Fitting a nanobody to a SnoaL-like domain protein

The target is a SnoaL-like domain protein: METVAEQFNARINAHDLTGLGRLMSDDHRFVDTGGNVVAGKRACLAAWSEFFVAFPEYRNVVDSVTTEGSRISITGHSICPGHPALEGPARWTAVISADELVAEWHVQQG

The starting binder is a nanobody: DVQLVESGGGLVQPGGSLRLSCAASGDDFVPLDVGWYRQAPGKQRELVATIRLMFPPEYADSVKGRFTISRDNAKNTVYLQMNSLRPEDTAVYYCNAKRYVSRYYTYDYWGQGTLVTVSS

Modelled complex:
Amino acid sequence: METVAEQFNARINAHDLTGLGRLMSDDHRFVDTGGNVVAGKRACLAAWSEFFVAFPEYRNVVDSVTTEGSRISITGHSICPGHPALEGPARWTAVISADELVAEWHVQQG
Amino acid sequence: DVQLVESGGGLVQPGGSLRLSCAASGDDFVPLDVGWYRQAPGKQRELVATIRLMFPPEYADSVKGRFTISRDNAKNTVYLQMNSLRPEDTAVYYCNAKRYVSRYYTYDYWGQGTLVTVSS
């Protein structure tokens, strides 16, 4: 069975805003590579909506998954043809709430 | 519809500091790209600083080390901290945010501008 973090990544790759929303806690936070925070489920979905429009070919490729308590880390790389600044090794860390939802999605360059 | 309102401009002596704010109101909208531009009399509008989600901030060479852009997405506000101001920084400063219509086209939102005057 896939972890909730892997399910979340699959919704990113599908550009599935409804599916992302179902996996987010209400206080969900997105943390980007520079430490910029988007706080709240509604704001995070709005940001993903903009991102999917801007970069419709963006996807994350999973290499490995590590679970440590309520934290799940995914290592892999991003692909986005024509946009090399968005490509390359990455790490995604999900903080999982008690309700089995993603409370935080943090993107780090690998 | 989205409206951007700049504030924080004014008259300051060389070497002084100002903090500009740009508040967004309107639709539920978290832009990927926000930035500050400036235009001095008789000159073209030029990029000062930009901040894009997933990317480091970028600055014009003339302001690096003196200006800092930041964003507070919970408040829909973008800031420009301007330190060590010089007379050459005198301009109207404009906030910009981009909304993607498609991968090829953005709609640009601009504020009304806020005047910064650095007296020699």

Residues are numbered sequentially along each chain, not by an antibody scheme. At the outset, the binder's CDR1 loop rests on the target helix bearing A47, E50 and F51. CDR2 meets target strand residues F30, D32, V38 and V107, while CDR3 lies over target V53, A54 and P56.

All structures and outcomes here are computed predictions, and experiments might show something different. Each mutant is built from and compared with the template, the best design so far.

Problem: Binder R99 grazes target E50, while Y100 makes a backbone hydrogen bond to it and packs against target V53 and A54. Does R99T/Y100H compromise recognition of the target?

Solution: Yes, predicted recognition is badly compromised, and the template stays. No reliable pose emerges. Lost tyrosine packing may be responsible, but the two replacements cannot be separated.

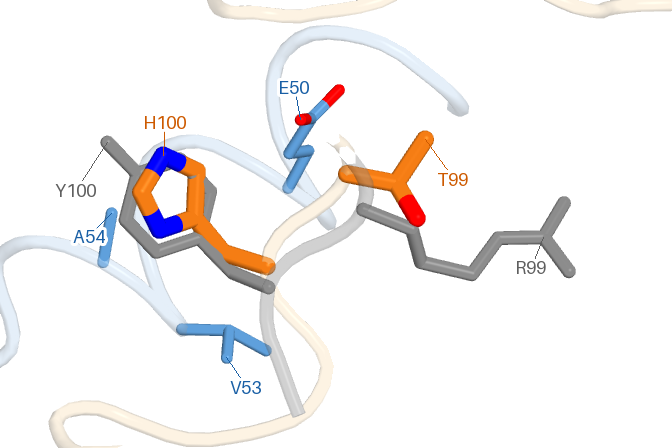
R99T/Y100H near target E50, V53 and A54, with old side chains gray, new ones orange and target residues blue. Each close-up shows one of several predicted models, with close polar atoms joined by dashes; a bond that most other predictions lack is treated as absent in the text.

Problem: Binder R103 lies against target P56 and forms a salt bridge with target E57. How does R103Q change affinity?

Solution: It raises predicted affinity, and this mutant becomes the template. Q103 keeps the P56 contact and gains a backbone-to-backbone hydrogen bond with target V53. The salt bridge seems dispensable, and the shorter side chain may let the backbones approach.

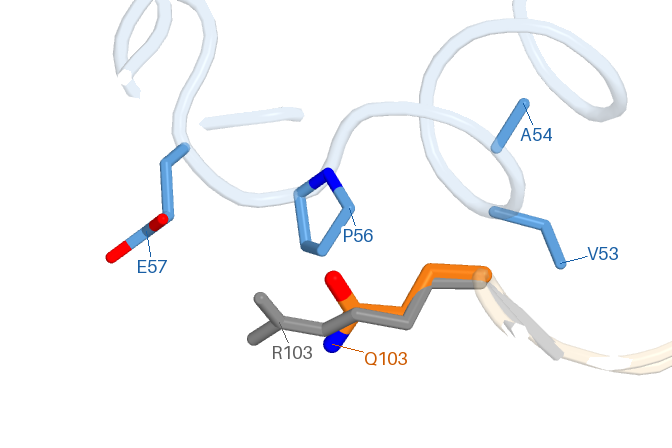
R103Q with target V53, A54, P56 and E57.

Problem: Binder R52 and R99 only brush target F55 and E50, respectively. Could R52W/R99E give the binder a tighter hold?

Solution: No, a far looser hold is predicted, with no dependable pose. Tryptophan may be too bulky, or glutamate may repel target E50. Neither is kept.

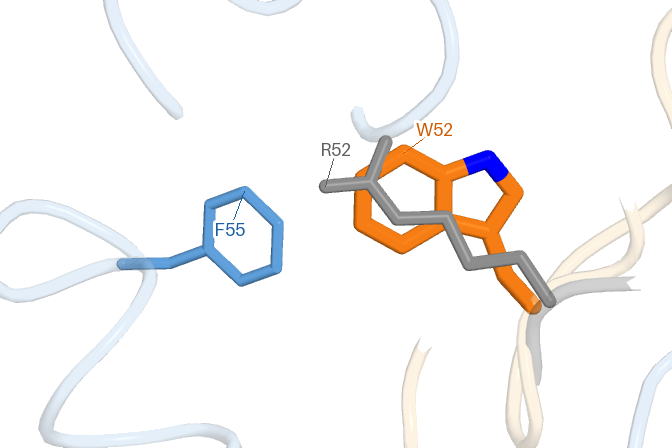
R52W beside target F55.

Problem: Binder L53 lightly touches target D32, N36, V38 and A47. Would L53Y be a step backward?

Solution: Yes, modelled binding worsens greatly, so leucine stays. Tyrosine packs against target V38 and A47, but the pose shifts, and binder F29, V30 and M54 lose their packing with target E50, A47 and D32, respectively. The ring or its hydroxyl apparently fits only at a cost elsewhere.

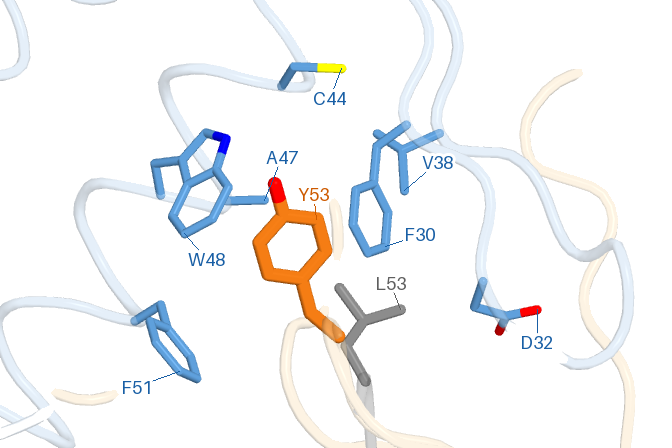
L53Y among target F30, D32, V38, A47, W48 and F51.

Problem: Binder S102 just reaches target V53. True or false: S102P strengthens binding.

Solution: False; predicted binding gets much weaker, and the mutant is dropped. The binder cannot be placed with confidence. So faint a contact explains little, but proline may distort CDR3 by restricting its backbone.

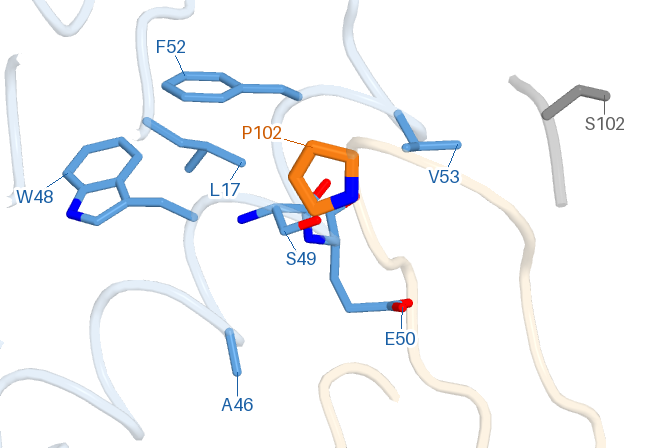
S102P laid onto the template's pose, near target S49, E50, F52 and V53.

Problem: Binder Y100 has its backbone hydrogen bond to target E50 and leans on target V53 and A54. If Y100R went in, would the complex be more or less stable?

Solution: Much less stable in the model, with no convincing pose, so tyrosine remains. This lone replacement suggests that a flexible, charged side chain cannot stand in for the ring on this largely nonpolar patch.

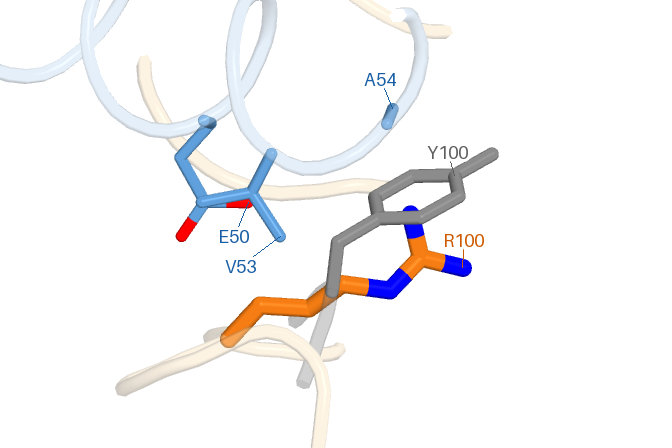
Y100R with target E50, V53 and A54.

Problem: Binder L53 skims target D32, N36, V38 and A47, while binder F55 rests on target F55, A85 and L86. Does L53F/F55R compromise recognition?

Solution: No, predicted recognition improves, giving a new template. Binder F53 nestles against target F30, A47, W48 and F51, and R55 keeps its predecessor's partners. Binder L32, I51 and M54 gain packing with target A47, N36 and W48, respectively, although the contacts lost with L53Y disappear here too. Phenylalanine, lacking tyrosine's hydroxyl, plausibly suits this aromatic cluster, but R55 may share the credit.

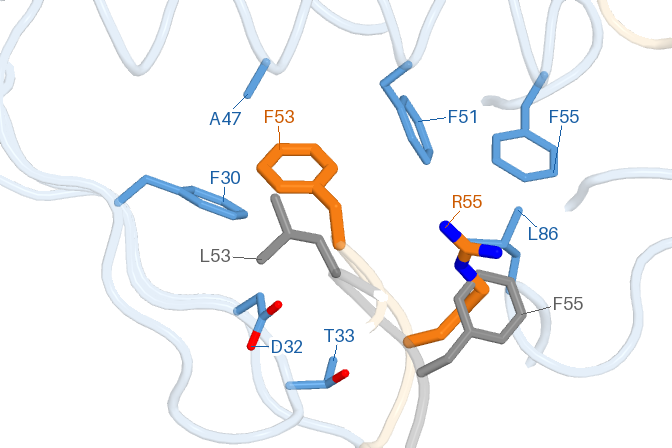
L53F/F55R with target F30, A47, F51, F55 and L86.

Problem: Binder I51 packs against target N36. Binder P56 grazes target T33, A85 and Q109, and P57 grazes target G34. How does I51Q/P56K/P57K change affinity?

Solution: It raises computed affinity, and all three replacements enter the template. Q51 hydrogen-bonds to the backbone of target G34, K56 meets target Q109, and K57 lies against G34. Binder M54 and R55 add backbone hydrogen bonds with target T33 and G34, and framework R71 reaches target N36. Meanwhile, binder D28, V30 and N73 lose packing with target R42, A43 and V38. Removing the prolines may let CDR2 mold to the target loop, though no replacement is tested alone.

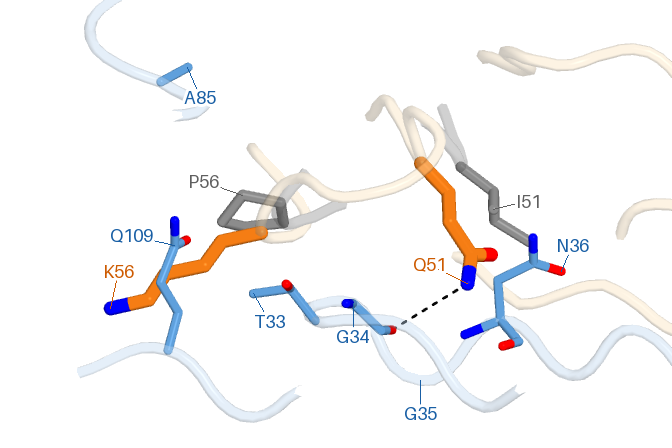
I51Q/P56K with target T33, G34, N36 and Q109.

Problem: Binder R55 bonds to the backbone of target G34 and contacts target F55, A85 and L86. Binder K56 meets target Q109, and S102 brushes target V53 and A54. Could R55K/K56S/S102G tighten the hold?

Solution: No, the expected hold is far looser, and the template stands. No clear pose is found. Lysine preserves the charge at position 55, but reduced packing or a floppier CDR3 could each hurt.

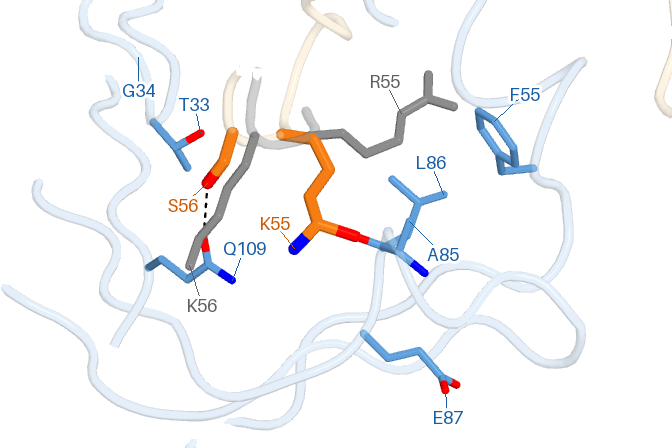
R55K/K56S with target G34, F55, A85, L86 and Q109.

Problem: Binder K98 and V101 make only glancing contact with target E50 and V53, respectively. Would K98L/V101H be a step backward?

Solution: Yes, predicted binding worsens sharply, and the pair is discarded. Neither new residue touches the target steadily, and binder L32 loses its packing with target F51. The damage may be indirect, through loop shape.

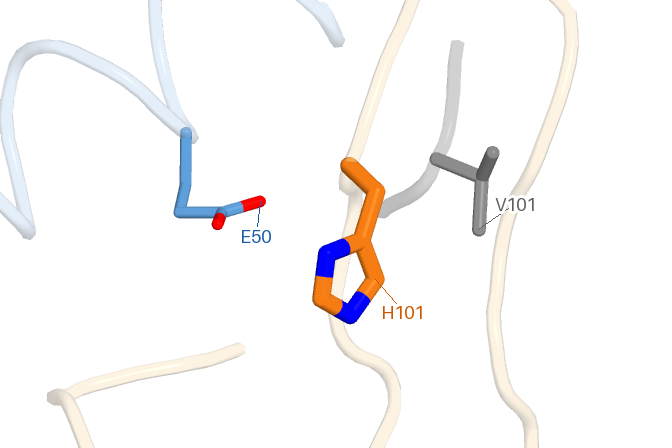
V101H with target E50.

Problem: Binder F53 sits against target F30, A47 and F51, and K56 against target Q109. Binder Y100 now covers target E50, A54 and F55, keeping its backbone bond. True or false: F53I/K56H/Y100Q strengthens binding.

Solution: False; modelled binding gets far weaker, with no trustworthy pose, and the template is unchanged. Removing two aromatic rings is a likely cause, though histidine may contribute.

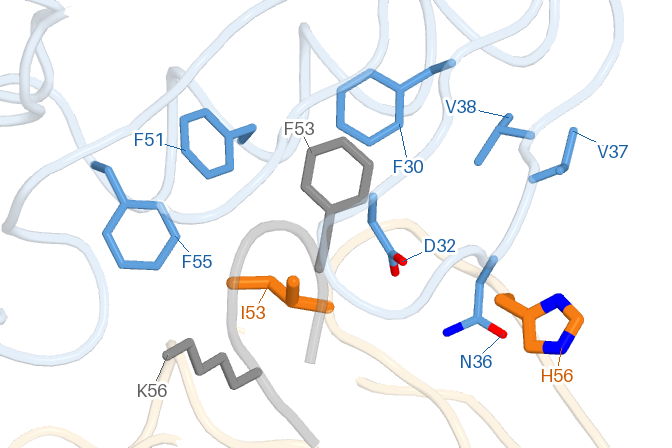
F53I/K56H with target F30, D32, V38, F51 and F55.

Problem: Binder F53 contacts target F30, A47 and F51, while R55 and Y100 both touch target F55. If F53I/R55H/Y100F went in, would the complex be more or less stable?

Solution: Far less stable, by prediction, so none is adopted. The pose is uncertain. Keeping a ring at position 100 is not enough here, but this mutant cannot tell us whether the tyrosine hydroxyl matters.

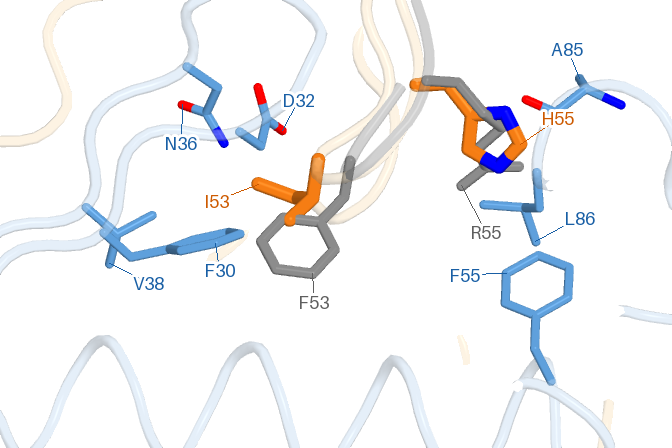
F53I/R55H laid onto the template's pose, near target F30, D32, F55, A85 and L86.

Problem: Binder M54 lodges among target F30, W48, F51, Y58 and V107, with backbone hydrogen bonds to target D32 and T33. Binder Y100 covers target E50, A54 and F55. Does M54L/Y100D compromise recognition?

Solution: Yes, computed recognition suffers severely, no firm pose remains, and the template stays. Branched leucine may fit poorly where flexible methionine sits, and aspartate may be repelled by target E50. Since replacing Y100 alone can be so damaging, the cost of M54L is unknown.

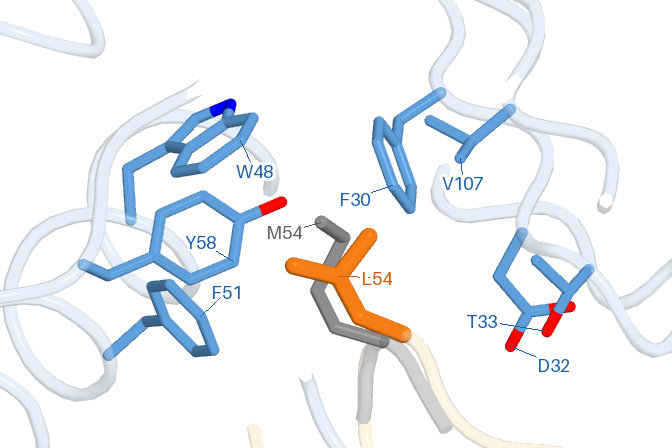
M54L among target F30, W48, F51, Y58 and V107.

Problem: Binder Q51 and K57 engage target G34, and F53 meets target F30, A47 and F51. How does Q51I/F53L/K57P, which restores three starting residues, change affinity?

Solution: It greatly lowers predicted affinity and is not kept. I51 returns to target N36, L53 lies against target F30 and D32, and P57 has no lasting contact. Binder L32 and M54 lose packing with target A47 and W48, and R55 loses its bond to target G34. R55 and K56, both still present, seem insufficient without their neighbors.

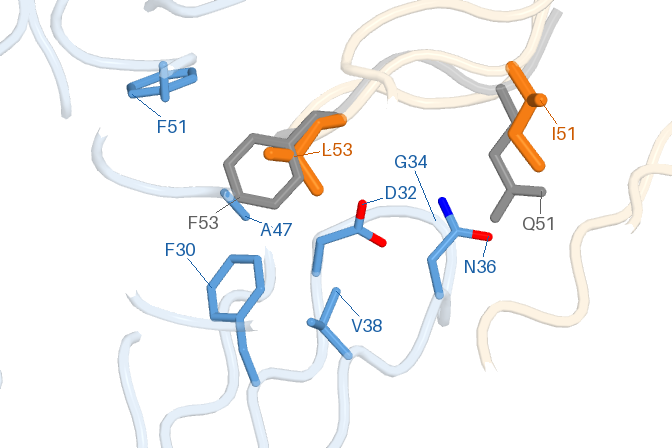
Q51I/F53L with target F30, D32, G34, N36, A47 and F51.

Problem: Binder L32 presses against target A47, E50 and F51, while S102 skims target V53 and A54. Could L32I/S102Y give a tighter hold?

Solution: No, the modelled hold is much looser, without a reliable pose, and the mutant is set aside. Isoleucine's earlier branching may suit the helix poorly, or tyrosine may crowd CDR3.

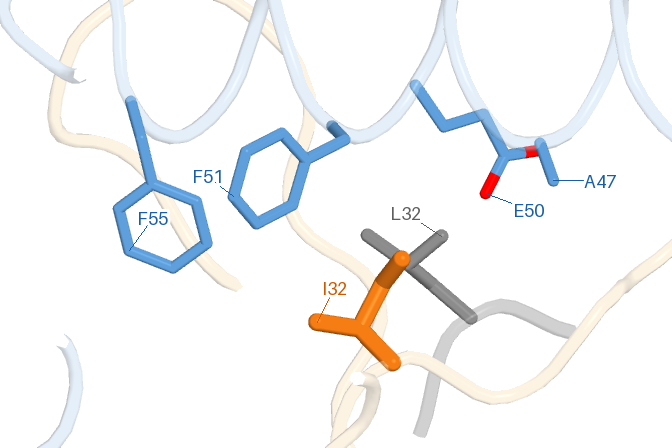
L32I with target A47, E50, F51 and F55.

Problem: Binder V101 hardly touches target V53. Would V101N be a step backward?

Solution: Yes, predicted binding worsens greatly, and valine stays. N101 still grazes V53, but binder L32 and Y100 lose packing with target A47 and F55, respectively. Valine may help position the residues that do the binding.

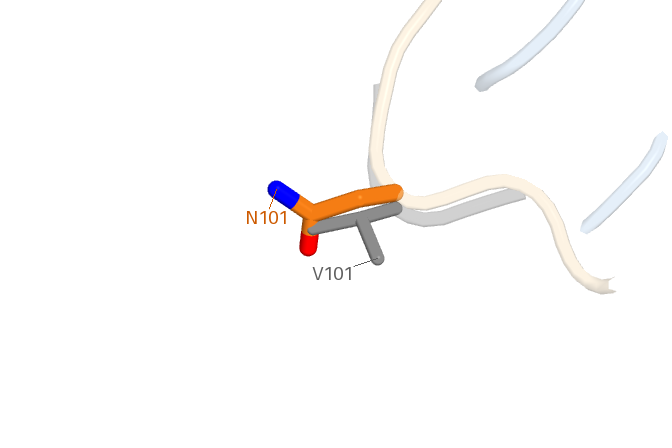
V101N, with no target residue close enough to draw.

The best design carries I51Q/L53F/F55R/P56K/P57K/R103Q, has a confidently modelled interface, and is predicted to bind far better than the start: DVQLVESGGGLVQPGGSLRLSCAASGDDFVPLDVGWYRQAPGKQRELVATQRFMRKKEYADSVKGRFTISRDNAKNTVYLQMNSLRPEDTAVYYCNAKRYVSQYYTYDYWGQGTLVTVSS

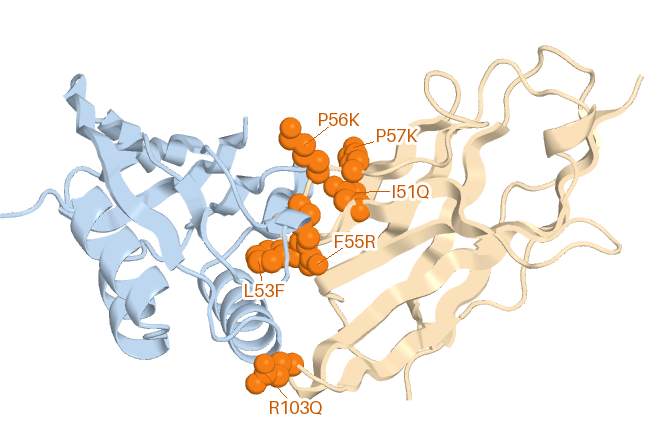
The whole final complex, with the target pale blue, the binder pale orange and side chains that differ from the start as orange spheres.

For this target, the predictions favor a hydrophobic center bordered by backbone hydrogen bonds. At the center, the binder offers phenylalanine at 53 and flexible methionine at 54 to the target's aromatic cluster of F30, W48 and F51. Leucine at 32 and tyrosine at 100 cover the helix around target E50. Of these four choices, only Y100 and the preference against tyrosine at 53 have support from single replacements.

At the edges, the predictions favor polar Q51 and long, basic R55, K56 and K57, taken as a group, around the target's T33 and G34 loop. They also favor neutral glutamine over arginine at binder position 103, beside target V53 and P56. Binder R71 and N73 add framework contacts with target N36, and R99 rests on target E50.

The models argue against giving up binder Y100, returning CDR2 toward its starting sequence, or placing asparagine at 101 or proline at 102. Those last two positions scarcely meet the target, yet predicted binding is best with their valine and serine left in place.